# Reading a minibinder interface, mutation by mutation

The target was a bacterial resolvase/invertase-type recombinase catalytic domain-containing protein.

Target sequence: MNIGYARVSTSGQDLELQRQLLTQSGCARIFEEKISGAKMERPELMRLLDHLRPGDVVVVSRLDRLARSTIDLLSIAEQLNRLGAGLQSLSEPWLSFSEDDRTI

Starting binder sequence: QKYLSLKDLASAVVEKDGDGTVTFEFLDKNGDVLVIYDANTGKAEANDSVPDFKAKVERIFDAIFELNKGEPLSEKELEKLARLIIRLLRKQ

Folding the sequences together gives this model.
Amino acid sequence: MNIGYARVSTSGQDLELQRQLLTQSGCARIFEEKISGAKMERPELMRLLDHLRPGDVVVVSRLDRLARSTIDLLSIAEQLNRLGAGLQSLSEPWLSFSEDDRTI
Amino acid sequence: QKYLSLKDLASAVVEKDGDGTVTFEFLDKNGDVLVIYDANTGKAEANDSVPDFKAKVERIFDAIFELNKGEPLSEKELEKLARLIIRLLRKQ
């Protein structure tokens, strides 16, 4: 299942555009946050990760919506790996991975 | 000649020398080096059997390092990065 994540600091218009792109990519559910990128806590992202099942793919419009730093990306990627979940970035297609068809 | 593919990537070795130079060596299942990436220059060298790895590796590292301009990574973080790079390359 494709599960979308969208994030903006204050603008609702950019969030609407992200929502539209994620819906068009086939996301069945979209988690949204309006939160400063400087804040470390992202409760909707944490809620998304708590709902993941093996084989799910987290979809974002750009990588910087998901991760604010390389270290942050590494932490998220390792958690996705433990959950058997994939990642897809719509703007950076080469930054995508998924669990292969076989068990780990 | 192309006898190897991105699926042959098996492991990585990360080296950090005394002057802060960081190098990633990506290996096949036999331990042979397929591509070397120099984090200081942003350039890769690929084995002649996989010449397309150079551009792929450079593009992925560039995008990831765009997130973290100038912050050094610990040895543990560099190992996590190497594992992520292998997963990304295998999906190419």

All structures and binding effects described here were computed, and none was measured.

## 1. L67E and K91L

Binder L67, in the first helix, lay against target L63, D64, S69 and L73. Binder K91, in the second, touched target F97 and hydrogen-bonded to S98. After both mutations, predicted affinity fell far below that of the starting design, which remained the working design. No reliable pose emerged. Glutamate probably suited the leucines and nearby aspartate poorly, while leucine could not replace lysine's hydrogen bond.

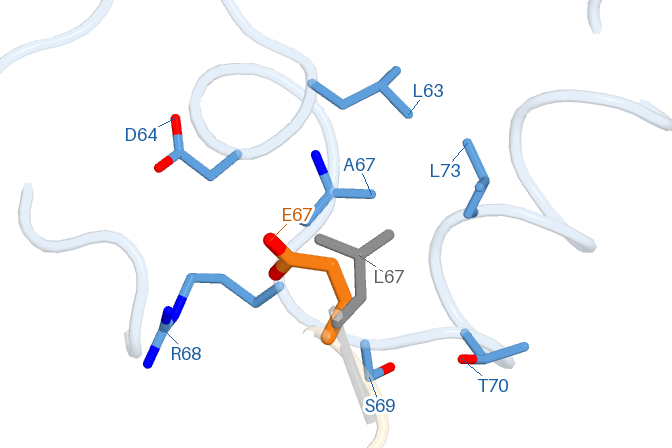
L67E near target L63, D64, S69 and L73, with the old side chain gray, the new one orange and target residues blue. In every panel, a dashed line is a polar contact in that particular model; the text counts only contacts that most of the models share.

## 2. L73F, E77N, K80E and Q92R

Binder L73, E77 and K80 together covered target T70, I71, L74 and E78, while binder Q92 hydrogen-bonded to the target's W94 backbone. This candidate performed far worse than the working design in prediction. It could not be placed confidently, though repulsion between binder E80 and target E78 was one plausible cause.

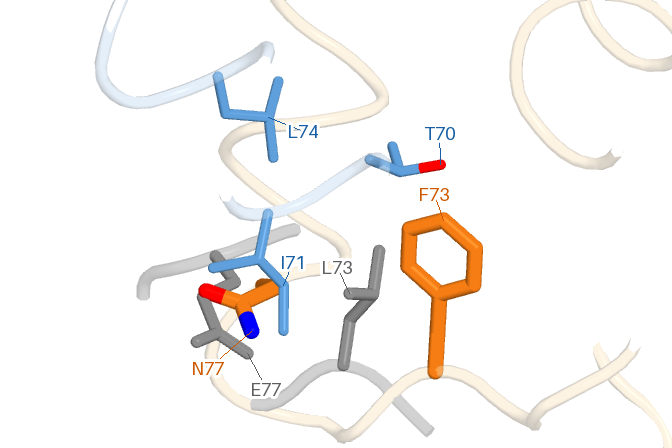
L73F and E77N near target T70, I71 and L74.

## 3. K91N

Binder K91 still met target F97 and S98. Changing it to asparagine was a predicted gain for binding and was carried forward. N91 rested against target S96 and F97 and hydrogen-bonded to the S96 backbone. A short amide apparently matched this loop better than a long, flexible lysine.

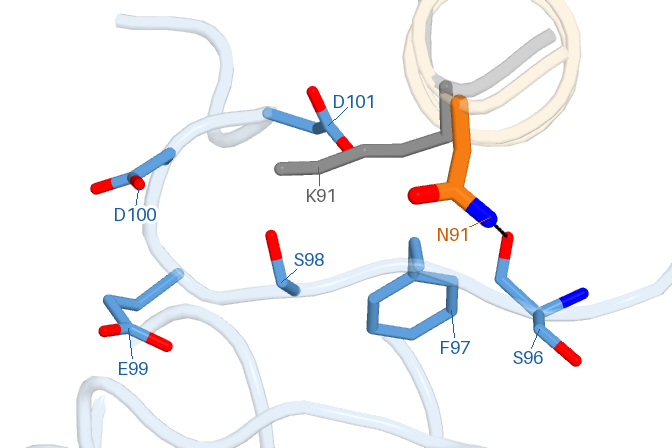
K91N beside target S96, F97 and S98.

## 4. A63I and K80P

Binder A63 touched target L95, and binder K80 lay along target L74 and E78. The double mutant was expected to bind less avidly than the working design and was dropped. Binder I63 met target L63 and E92 instead of L95, and binder P80 kept only target L74. Isoleucine may have crowded the interface, or proline may have strained the second helix.

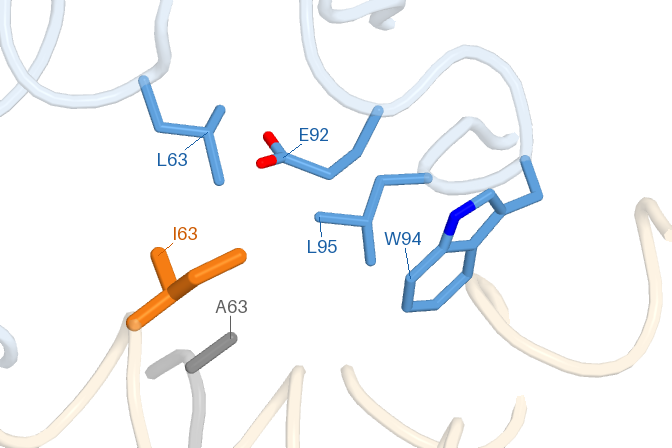
A63I among target L63, E92, W94 and L95.

## 5. R59L and N91R

Binder R59 leaned on target W94, and binder N91 held the target's S96 backbone. This variant was a worse predicted binder than the working design and was set aside. Binder L59 still reached the tryptophan, but R91 merely grazed target S96, F97 and S98. The lost backbone hydrogen bond seemed the likelier cost.

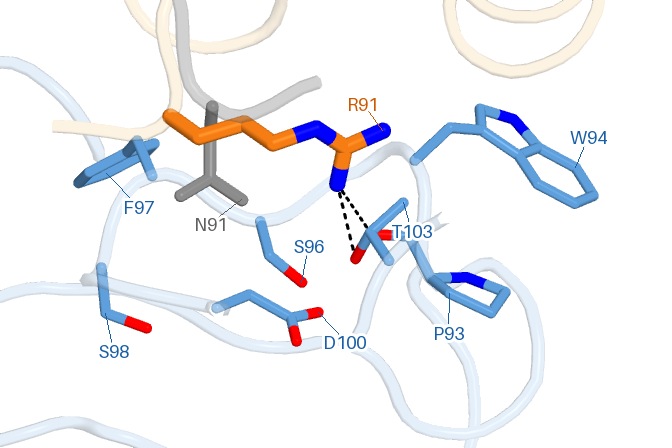
N91R near target S96, F97 and S98.

## 6. A63L and K80Y

The original residues touched target L95 and the L74/E78 pair, respectively. After these mutations, the binder showed a large predicted loss in affinity, and the working design stood. No dependable pose was found. As in candidate 4, extra bulk at binder position 63 came with lost charge at 80, so their effects could not be separated.

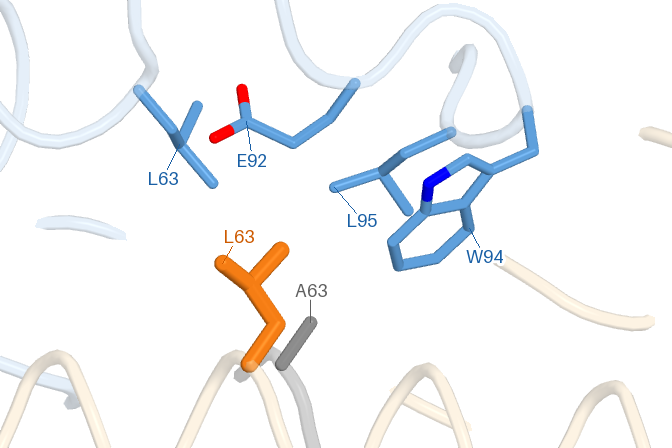
A63L near target L63, E92, W94 and L95.

## 7. R59K

Binder R59 rested on target W94. The lysine form was predicted to perform on a par with the working design and was not adopted. K59 kept the contact, suggesting that either long, basic side chain could lie against the indole ring.

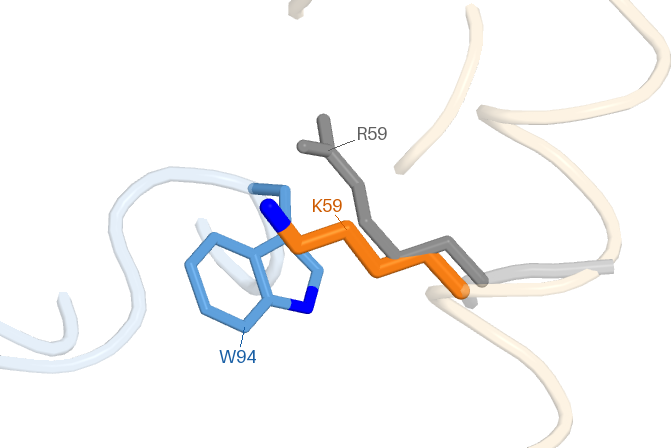
R59K beside target W94.

## 8. A63S and E77D

Binder A63 contacted target L95, and binder E77 contacted target I71. The pair was a computed gain for binding and entered the working design. Binder S63 kept its contact and added a hydrogen bond to target W94, whereas binder D77 only brushed target I71 and L74. Adding a hydroxyl with little bulk plausibly helped, although neither mutation was tested alone.

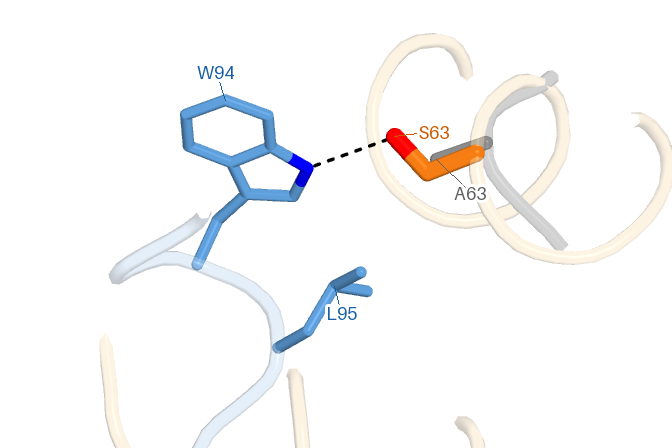
A63S beside target W94 and L95.

## 9. E71L, R83Q, R87N and L88M

Binder E71 touched target I71, and binder R83 formed a salt bridge with target E78. Binder R87 hydrogen-bonded to target N81, while binder L88 covered target L95 through F97. The mutant was expected to bind far less avidly than the working design and was discarded. The pose shifted: binder N87 bonded to the backbone of target A85 and L87, and binder M88 met target L63 and L87. Binder Q83 lost its partner, and S63 left target W94 and L95. Removing both arginines may have unmoored the second helix.

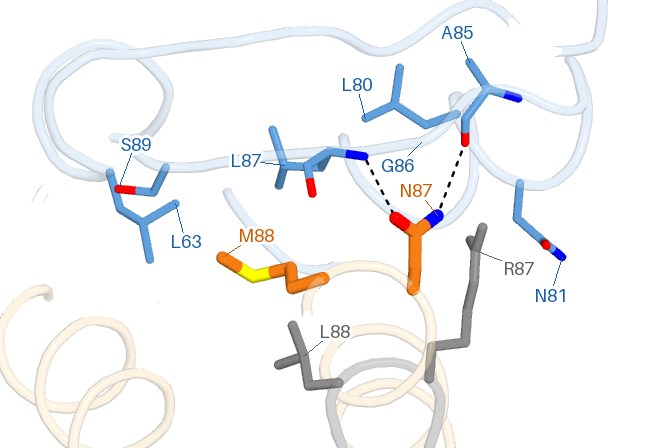
R87N and L88M near target L63, A85, G86 and L87.

## 10. R59D and D77H

Binder R59 lay on target W94, while binder D77 skimmed target I71 and L74. This variant was modelled as a worse binder than the working design and was not kept. Binder H77 packed more fully, but D59 hardly reached the tryptophan, and binder R83 lost its salt bridge to target E78. Aspartate was probably too short to cover the ring.

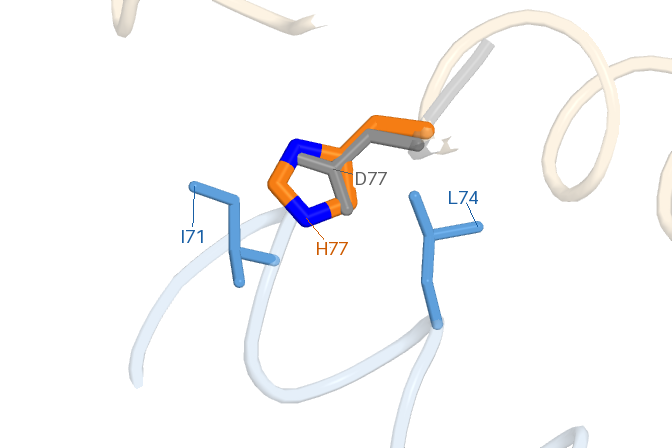
D77H beside target I71 and L74.

## 11. N68F, K69Q, L88I and Q92H

Binder N68 made a backbone hydrogen bond to target T70, and binder K69 had no lasting contact. Binder L88 covered target L95 through F97, and binder Q92 bonded to the target's W94 backbone. After these mutations, predicted affinity dropped sharply, leaving the working design unchanged. Binder F68 spread across target L63, D64, A67 through T70 and L73, but I88 lost target S96 and H92 lacked the hydrogen bond. Binder I64 also lost its backbone bond to target T70. These losses may have outweighed the new packing.

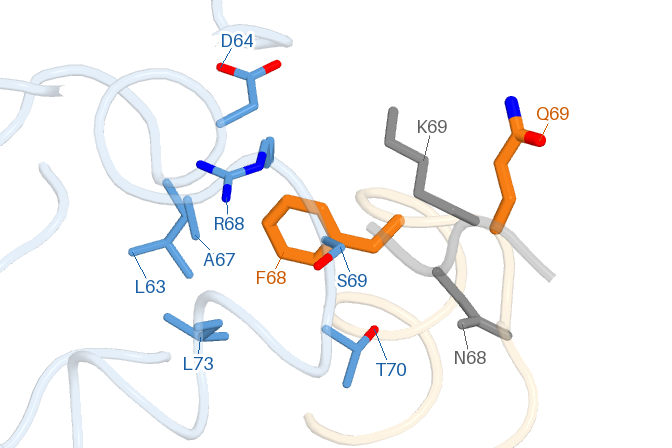
N68F and K69Q near target D64, A67, R68, S69 and T70.

## 12. A10V, R59K, N68F and K80R

Binder A10, on a strand, had no steady partner. Binder R59, N68 and K80 met target W94, T70 and the L74/E78 pair, respectively. This candidate performed better in prediction and became the working design. Binder F68 again covered the target loop, and R80 added a hydrogen bond to target S75 and a salt bridge to E78. Binder V10 grazed target I104, while K59 kept target W94. Since R59K alone had been neutral, F68 and R80 were the likeliest contributors, though candidate 11 showed that F68 guaranteed nothing.

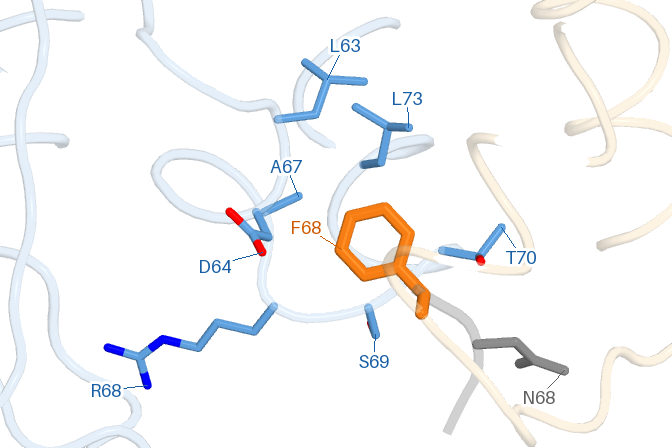
N68F against target L63, D64 and A67 through T70.

## 13. L67R, E71S, R80F and R83M

Binder L67 touched target D64, and binder E71 touched target S69 and I71. Binder R80 engaged target L74, S75 and E78, while R83 grazed target I104. The combination was a large predicted loss for binding and was rejected. Binder R67 formed salt bridges with target D64 and E92 but approached the positive R62. Binder F80 lost arginine's polar bonds, and S71 and M83 made little or no contact. The new bridges apparently could not offset the repulsion and lost contacts.

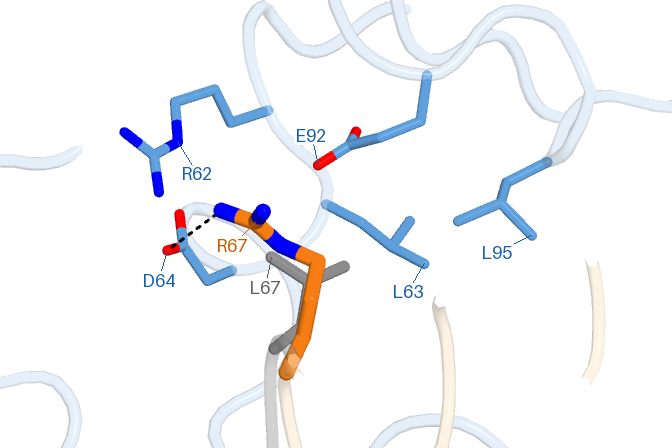
L67R among target R62, D64 and E92.

## 14. R87L and L88M

Binder R87 hydrogen-bonded to target N81 and touched F97, while binder L88 covered target L95 through F97. This mutant was expected to bind more avidly and replaced the working design. Binder L87 nestled against target F97, D100, R102 and I104, and M88 retained only target L95. Binder R90 gained a salt bridge to target D100. Leucine may have fitted this partly nonpolar patch better, with no positive charge near target R102.

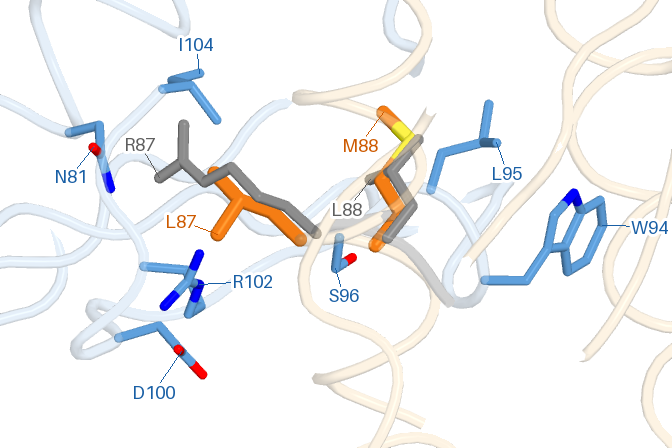
R87L and L88M near target L95, D100, R102 and I104.

## 15. D19N, F68N, L78D and M88F

Binder D19 and L78 had no stable target contacts. Binder F68 covered target D64 and A67 through T70, and binder M88 touched target L95. This variant was a much worse predicted binder, so the working design stayed. Binder N68 reached only target T70, bonding to its backbone, although F88 extended across target L95 through F97. Lost loop coverage probably mattered, and aspartate at binder position 78 may also have destabilized the helix.

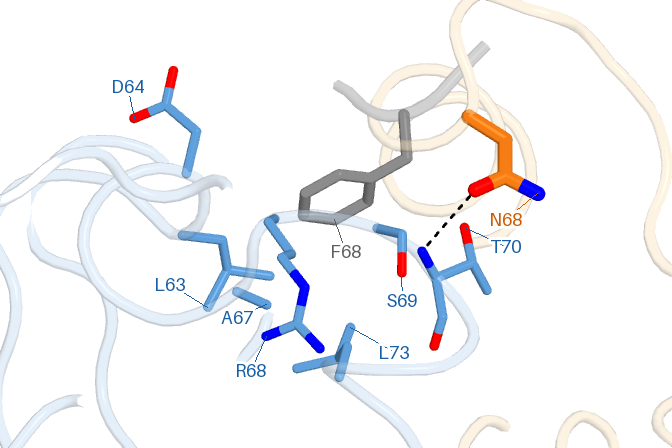
F68N near target D64 and A67 through T70.

## 16. R83H and R90M

Binder R83 touched target I104, while binder R90 paired with target D100 and lay against R102. After both mutations, computed affinity fell below that of the working design, which was retained. Neither replacement held a target contact, and binder L87 lost target D100 and I104. The arginines may have helped hold the target's terminal loop against the helix.

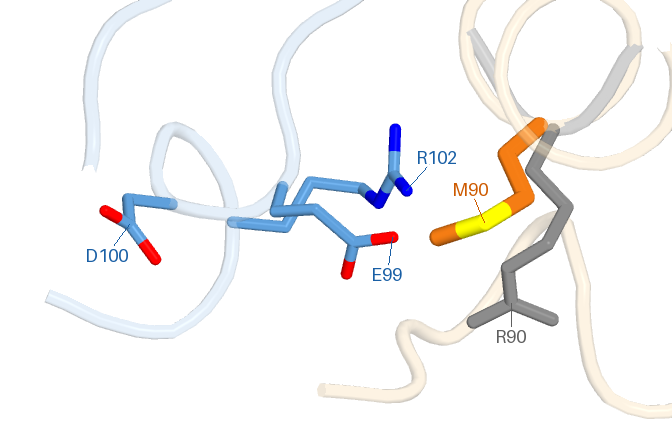
R90M near target E99, D100 and R102.

## 17. R80K and M88L

Binder R80 engaged target L74, S75 and E78, and binder M88 touched target L95. With both original residues restored, the candidate performed far worse in prediction and was dropped. Binder K80 still paired with target E78 but lost S75, and binder L88 touched target L95 and S96. Binder L87 and R90 both lost target D100. These modest contact changes did not fully explain so large a drop.

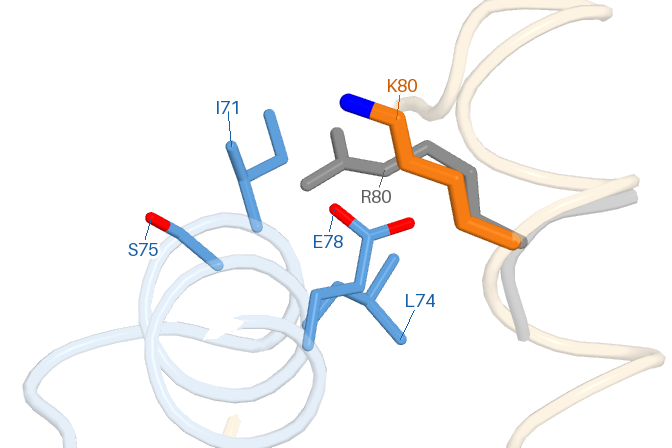
R80K near target L74, S75 and E78.

## What the predictions favored

The best design was candidate 14, carrying A10V, R59K, A63S, N68F, E77D, K80R, R87L, L88M and K91N. Its interface was confidently modelled, and it was predicted to bind far better than the start.

Final binder sequence: QKYLSLKDLVSAVVEKDGDGTVTFEFLDKNGDVLVIYDANTGKAEANDSVPDFKAKVEKIFDSIFELFKGEPLSEKDLERLARLIILMLRNQ

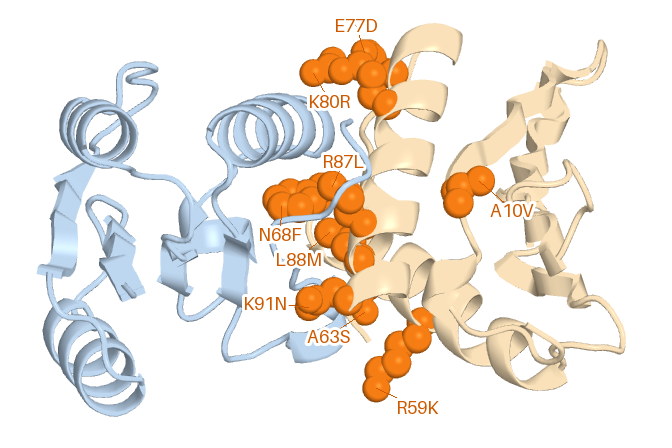
The final complex, with the target pale blue, the binder pale orange and side chains differing from the start as orange spheres.

Along the binder's first helix, the predictions favored lysine or arginine at 59 against target W94, a small hydrogen-bonding serine at 63, and nonpolar I60 and I64 against target L95. Just beyond, they favored binder F68 across the target's A67 to T70 loop.

On the second helix, they favored arginine at 80 for target S75 and E78. Nonpolar binder residues 81, 84, 87 and 88 covered target L74, F97, I104 and L95. Binder R90 supplied a charge for target D100, and N91 a short amide for the target's S96 backbone. Of the changes kept, only K91N improved the prediction in isolation.

The predictions disfavored combinations that put bulk at binder position 63, charge at 67 or aspartate at 59, or that removed the positive charge at 80 or 90.